Fitting a minibinder to a Streptomyces helicase associated domain

This site on a helicase associated domain-containing protein from Streptomyces posed a problem of mixed chemistry. Hydrophobic side chains, which favor burial, lay beside arginines, threonines and backbone groups, which need water or polar partners. Every structure and every effect on binding described here was predicted by computation, and none was measured.

Target sequence: MEGLGLTPRTAPATKEKGKGAGAFEHGITALTQYAAREGRVVVPRTHIELTPHGPVRLGTWISNTRTRRNKLTDQQRAQLAALGIDWAKAT

Starting binder, 89 residues: SLSPAEEDEIVDGVIIDAVVRGYKRVEAVLAKKPTGRLSAADRTRLLSEFRVEATRIAETRLAGFSEANRREVVTASVINLRRYARRKQ

Co-folded model of the target and the binder:
């Protein structure tokens, strides 16, 4: 399980503004890892999760994704709901 | 000058860089441990040394930024390192 620090972040040049489909999948990967490890999807705002694709600011990512939830596709919303994110469920 | 959003992006990038450096330090110590676990003394030393490093990173990379921004780098990166090191005990 090493190598997390071997993938230095290069993502800053890849802004998530607009259509970050890859960035969304990186967030889902991070959230899935976190949930599997912690047994819940309440993530501290400051939390940084290490994934095979590099570090993800998971706490911030969830907050931003919630704020922009109206721009999520039905599939993206379903992925979040399946992980237990309550605000992603249909209202 | 920079907008608040641009400043936040730079600060967040510095936090990530600091955290990644901290995680690498933990892994280097773990590689020397036959048990694959950190002692309490290991965790205390790692966090103390890392706080110094994070402070230097903030002072260097955010010299033109507010003290609150530099403090945020140190606080956020140390919180993440503490959480990570606790998982390795």
């Amino acid at each position: 399980m090493e190598g997390l620090g071997l993938t230095p972040r290069t993502a800053p040049a890849t802004k998530e503004k607009g259509k970050g489909a890859g960035a969304f999948e990186h967030g889902i990967t991070a959230l899935t890892q976190y949930a599997a490890r912690e047994g819940r999807v309440v993530v501290p705002r400051t939390h940084i999760e290490l994934t095979p694709h590099g570090p993800v600011r998971l706490g911030t990512w969830i907050s931003n994704t919630r704020t922009r939830r109206n721009k999520l596709t039905d599939q993206q919303r379903a992925q979040l709901a399946a992980l237990g994110i309550d605000w992603a469920k249909a209202t | 000058s920079l907008s608040p959003a641009e400043e936040d992006e730079i600060v967040d990038g510095v936090i990530i860089d600091a955290v990644v450096r901290g995680y690498k330090r933990v892994e280097a110590v773990l590689a020397k441990k036959p048990t694959g676990r950190l002692s309490a003394a290991d965790r205390t030393r790692l966090l103390s040394e890392f706080r110094v490093e994070a402070t230097r990173i903030a002072e260097t990379r955010l010299a033109g930024f507010s003290e609150a921004n530099r403090r945020e780098v140190v606080t956020a990166s140390v919180i993440n390192l503490r959480r990570y090191a606790r998982r390795k005990q």

The binder's first helix lay against the target's strand residues Ile48, Leu50, Pro55 and Arg57. Its third helix reached the loop carrying target Arg45, Thr46 and His47, as well as Arg37 in a target helix. Each variant was made by mutating the best design so far and was compared with it.

The first variant changed Asp17 to Thr and Asn80 to Asp. Asp17 had no steady contact, while Asn80 hydrogen bonded to the backbone of target Thr46 and Ile48 and packed against Ile48. The pair was predicted to be very harmful, and no reliable pose emerged. Aspartate lacks asparagine's hydrogen bond donor, a plausible cause, though the two mutations were not separated here.

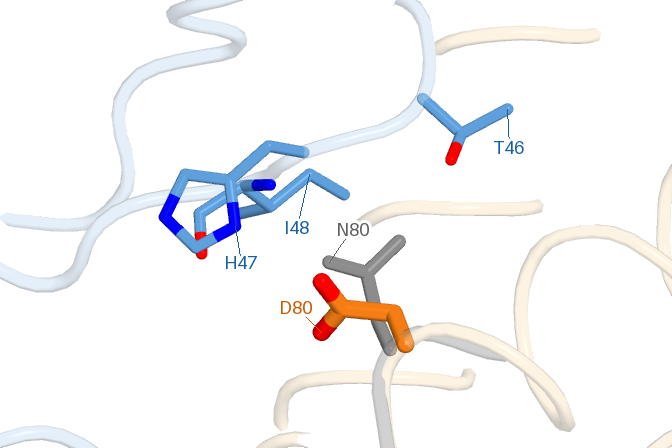
Asn80 to Asp, overlaid on the earlier pose near target Thr46, His47 and Ile48, with the old side chain gray, the new one orange and target residues blue. Dashes in these pictures mark polar contacts in a single prediction; a bond that most other predictions lack is treated as absent in the text.

Val19, which rested on target Ile48, was changed to Met. This was predicted to be harmful. Methionine still reached Ile48, but the pose shifted, taking binder Val20 off target Pro55 and breaking binder Tyr23's hydrogen bond to the target backbone. The longer side chain probably crowded its position.

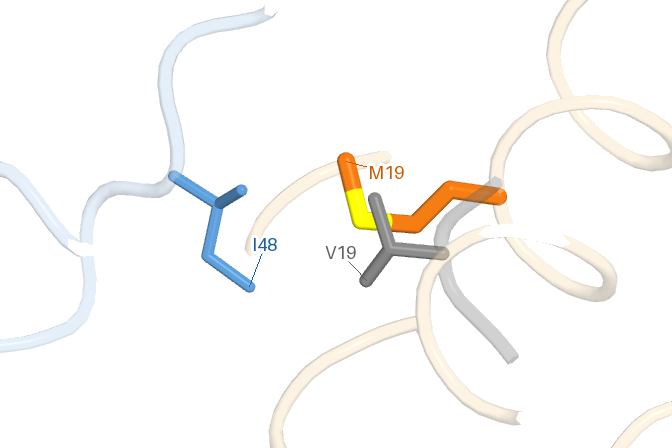
Val19 to Met beside target Ile48.

Ile16 to Thr came together with Asn80 to Arg. Ile16 had lain against target Pro55 and Arg57, and Asn80 had held the target backbone. The prediction was very harmful, with no dependable placement of the binder. Either a smaller, more polar residue at 16 or a long cation at 80 could have been responsible.

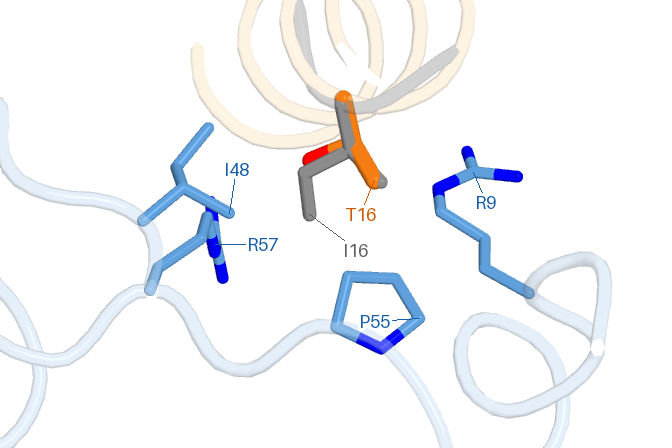
Ile16 to Thr, overlaid on the earlier pose near target Ile48, Pro55 and Arg57.

Another variant changed Ile16 to Phe alone, at the same contact with target Pro55 and Arg57. It was predicted to be very helpful and became the best design so far. The ring kept both partners and added target Ile48, probably covering the hydrophobic patch more fully. As the pose shifted, binder Asp12 left target Arg57 for a salt bridge with Arg45, which binder Glu72 also engaged. Binder Tyr84 gained packing on target Leu50, while binder Asn80 lost its packing on Ile48.

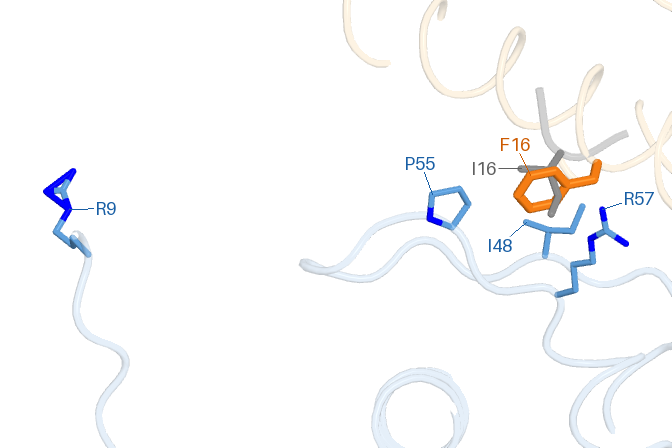
Ile16 to Phe among target Ile48, Pro55 and Arg57.

Tyr23, which hydrogen bonded to the backbone of target Ile48 and leaned on Leu50, was changed to Phe. Predicted to be helpful, this mutation was carried forward too. The ring now packed against both Ile48 and Leu50, and binder Arg87 gained a salt bridge with target Glu49. Closer hydrophobic contact apparently outweighed the lost hydrogen bond.

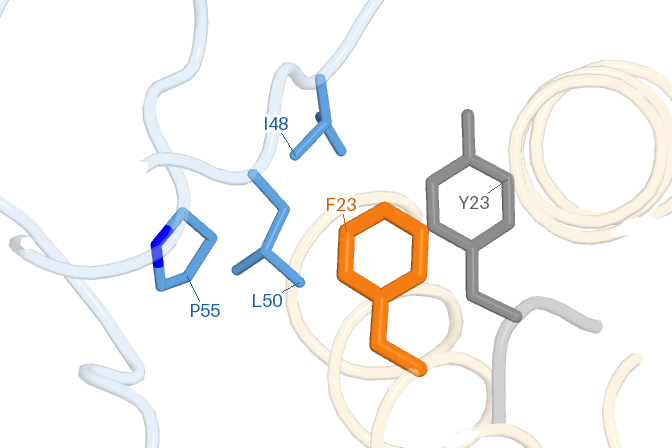
Tyr23 to Phe near target Ile48, Leu50 and Pro55.

Asp12 to Trp and Phe23 to Met altered the salt bridge to target Arg45 and the ring on target Ile48 and Leu50. Together they were predicted to be very harmful, leaving no credible pose. Bulk in place of a charge, or a flexible chain in place of a ring, might explain it.

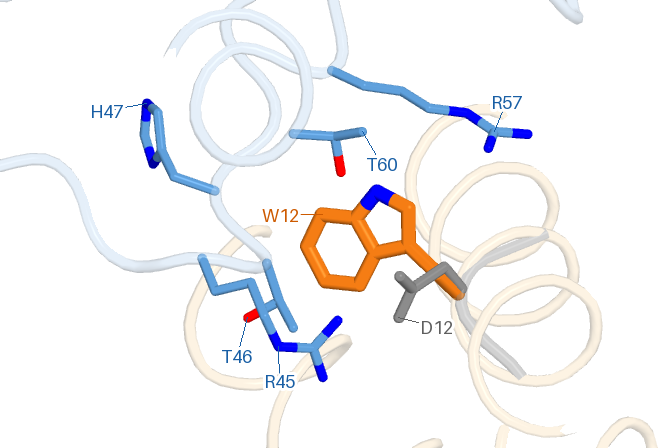
Asp12 to Trp, overlaid on the earlier pose near target Arg45, Thr46 and Arg57.

Asp12 to Gly was tried with Arg87 to Lys. Asp12 had paired with target Arg45, and Arg87 had bridged to target Glu49 while lying against the like-charged Arg37. The predicted effect was harmful. Glycine only grazed target Arg57, and lysine stayed near Arg37 without the packing or the bridge. Losing two ion pairs was a likely cause, and glycine also tends to loosen helices.

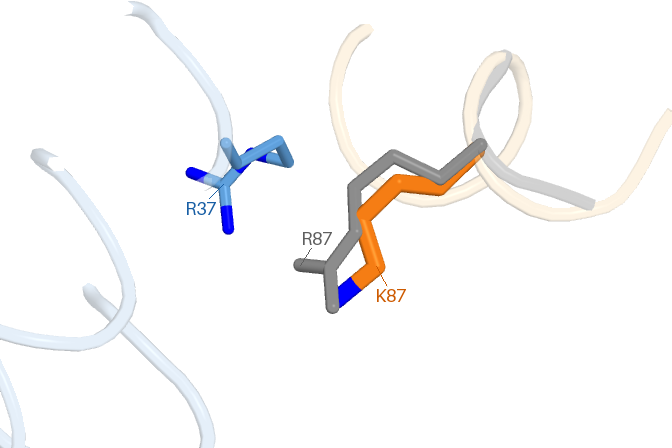
Arg87 to Lys near target Arg37, with the old binder overlaid on the new pose.

Gly13, which just brushed target Arg57, was changed to Asn. This was predicted to be harmless, with no real gain, and was not kept. Asparagine hydrogen bonded to Arg57, but such a bond may do little more than replace one to water.

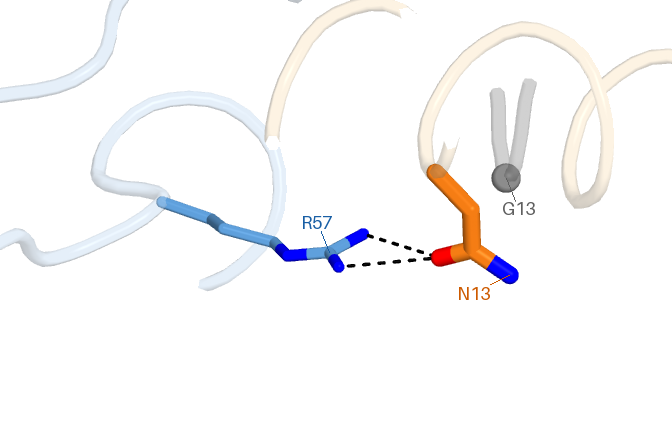
Gly13 to Asn beside target Arg57.

Glu27 had no lasting target contact when it was changed to Asp. The prediction was neutral, and the best design so far stood. Aspartate lightly touched target Leu50, the pose shifted, and binder Arg87 lost its bridge to target Glu49, suggesting that this bridge mattered little.

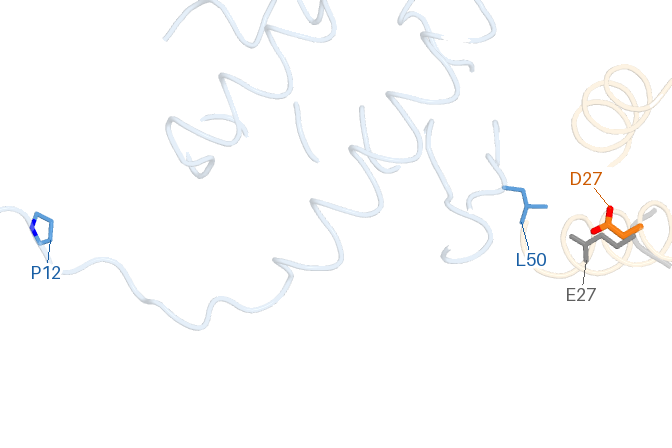
Glu27 to Asp near target Pro12 and Leu50.

Asp12 to Asn was combined with Ala76 to Asp. The former had paired with target Arg45, and the latter had sat against target Thr46. The combination was predicted to be harmful. Asn12 made only glancing contact with target Thr46 and Arg57, while Asp76 kept the packing and added a hydrogen bond to Thr46. The lost salt bridge may have been the cost, or else a charge placed where a methyl group had fitted.

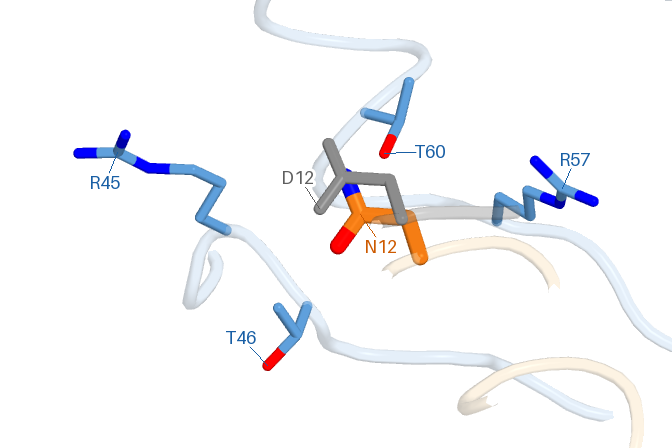
Asp12 to Asn near target Arg45, Thr46 and Arg57.

Phe16, spanning target Ile48, Pro55 and Arg57, was changed to Asp. A very harmful effect was predicted. Aspartate touched Pro55 and formed a salt bridge with Arg57, but the pose shifted. Binder Phe23 came off Ile48, and both bridges to target Arg45 broke as binder Asp12 returned to Arg57. Ion pairing there seemed a poor substitute for hydrophobic cover.

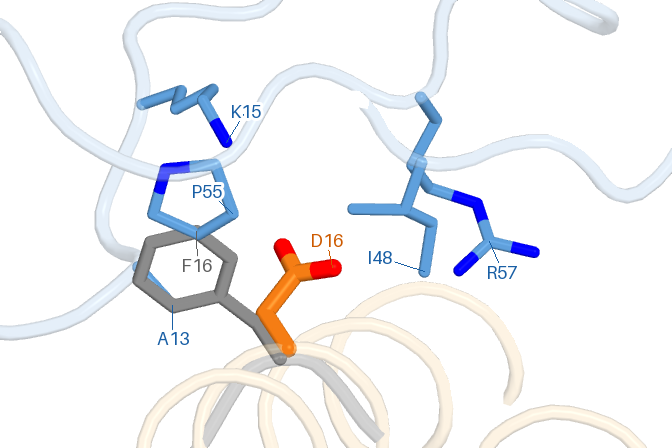
Phe16 to Asp near target Ile48, Pro55 and Arg57, with the old binder overlaid on the new pose.

Glu72 to Phe and Arg83 to Asp were made together. Glu72 had bridged to target Arg45, and Arg83 by then scarcely reached target His47. The pair was predicted to be helpful, and both mutations entered the best design so far. In a shifted pose, Phe72 packed on target Arg45 and Thr46, Asp83 had no steady contact, and the bridge from binder Arg87 to target Glu49 disappeared. An aromatic ring can lie well against arginine, but removing positive charge near a basic surface could also have contributed.

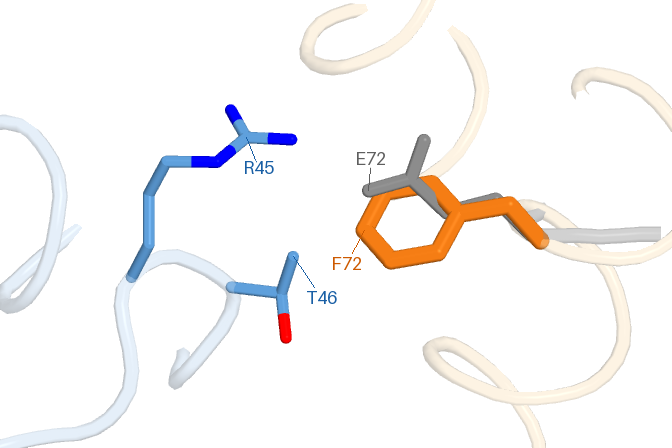
Glu72 to Phe beside target Arg45 and Thr46, with the old binder overlaid on the new pose.

Phe16 to Ile was paired with Arg87 to Glu, changing the ring on target Ile48, Pro55 and Arg57 and the arginine against target Arg37. This was predicted to be very harmful, and no trustworthy pose was found. Giving up the ring probably contributed, but the starting design had docked with Ile16, so Glu87 may have shared the blame despite complementing Arg37 in charge.

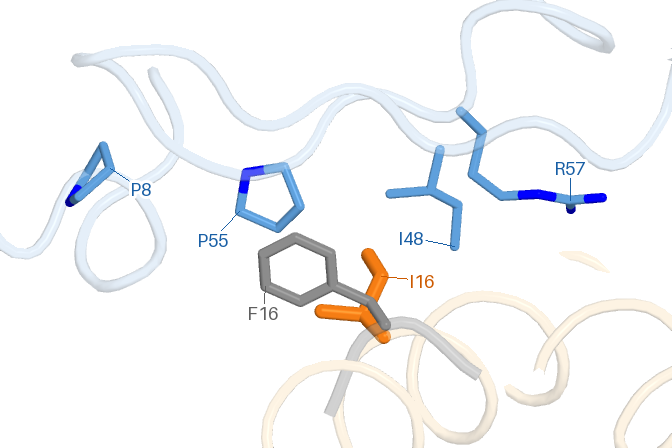
Phe16 to Ile near target Ile48, Pro55 and Arg57.

Asn80, still hydrogen bonded to the backbone of target Thr46 and Ile48, was then changed to Asp alone. The mutation was predicted to be very harmful. The binder took a different pose, with Asp80 packed against target Arg45 in a salt bridge. Since the two side chains are almost the same shape, the amide's backbone bonds probably helped to set the binder's position.

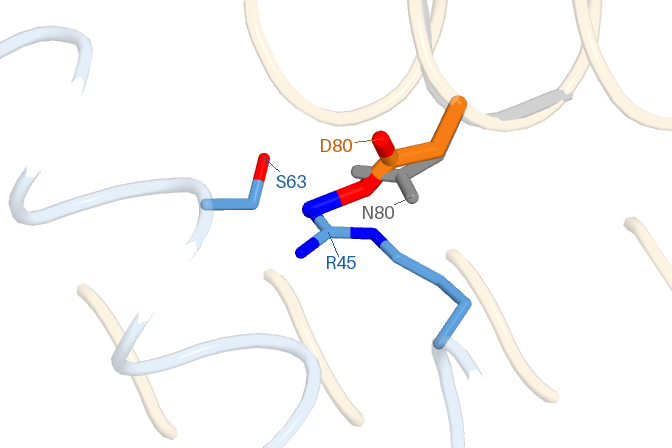
Asn80 to Asp near target Arg45 and Ser63, with the old binder overlaid on the new pose.

Ile79, which had no steady contact with the target, was changed to Thr. It was predicted to be harmless but no improvement, and was left behind. Threonine likewise stayed clear of the target, which probably explained the indifference.

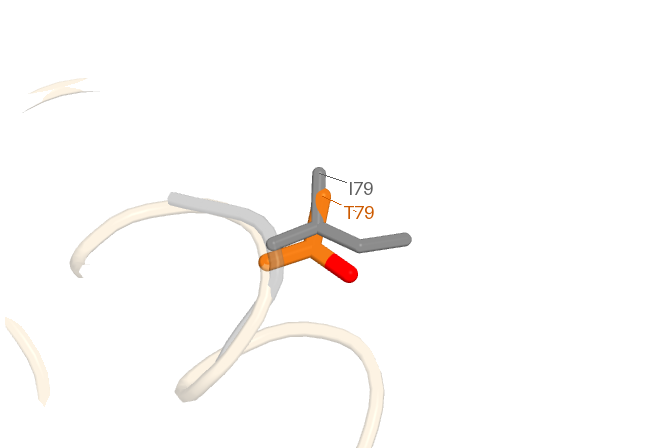
Ile79 to Thr, with no target residue close enough to draw.

Arg25 to Met altered another residue without a steady target partner. The predicted effect was neutral, and the mutation was not adopted. The pose shifted, for no reason evident from the contacts, but methionine found no partner either.

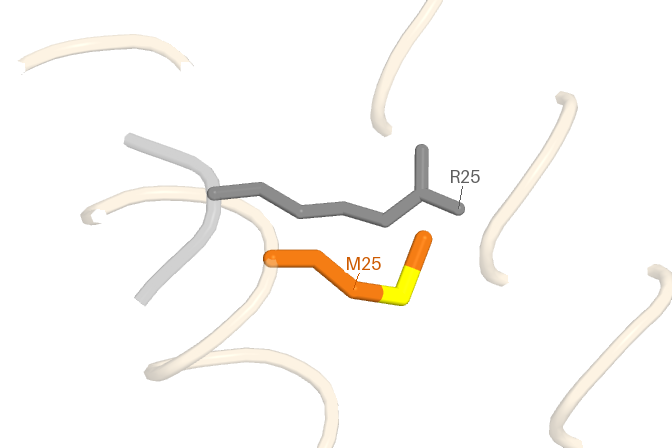
Arg25 to Met, with no target residue near enough to show.

Phe16 to Lys came with Ala76 to Pro. Phe16 had covered target Ile48, Pro55 and Arg57, and Ala76 had touched target Thr46. The prediction was very harmful, with no convincing pose. Lysine would bring positive charge toward Arg57, and proline could distort the third helix, so either might have sufficed.

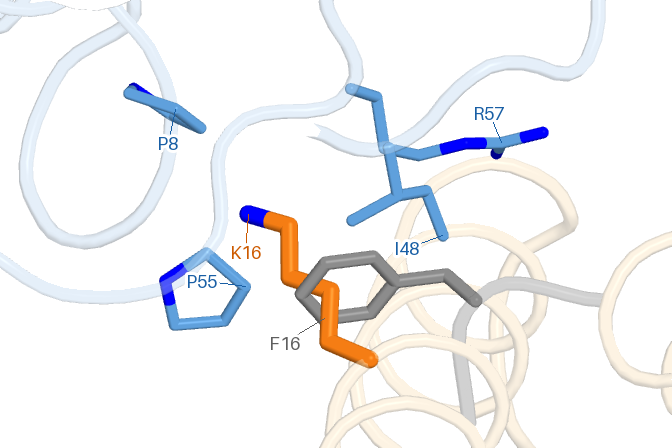
Phe16 to Lys near target Ile48, Pro55 and Arg57.

The best design overall carried Ile16 to Phe, Tyr23 to Phe, Glu72 to Phe and Arg83 to Asp. Its modelled interface was confident, and it was predicted to bind far better than the starting design.

Final binder: SLSPAEEDEIVDGVIFDAVVRGFKRVEAVLAKKPTGRLSAADRTRLLSEFRVEATRIAETRLAGFSEANRRFVVTASVINLRDYARRKQ

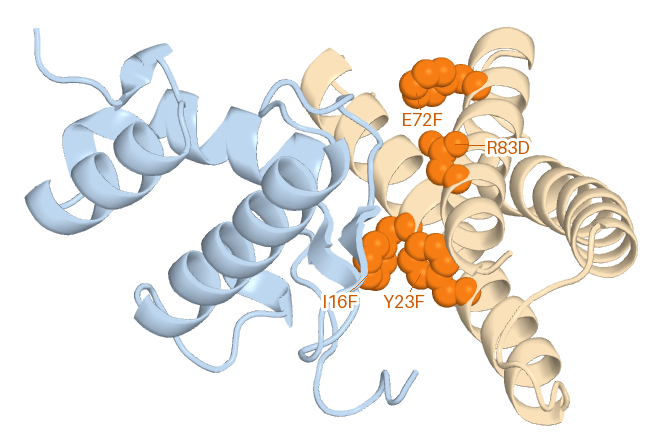
The final complex, with the target pale blue, the binder pale orange and the side chains that differ from the start as orange spheres.

The predictions favored, above all, aromatic cover for the target's Ile48, Leu50 and Pro55. Phenylalanine at binder positions 16 and 23 supplied it, supported by a compact Val19, Val20 and Tyr84. They also favored a neutral amide at binder position 80 for the backbone of target Thr46 and Ile48. Around target Arg45 and Thr46, the preferred arrangement was an acidic Asp12, a small Ala76 and an aromatic Phe72, with binder Arg87 retained against target Arg37, although these positions were tested only in paired mutations.

The predictions argued against a charge at binder position 16 or 80, and against lengthening Val19 to methionine. New salt bridges to the target's arginines did not make up for lost hydrophobic packing or backbone hydrogen bonds, and the substitutions tried at binder positions 13, 25, 27 and 79 offered no predicted gain.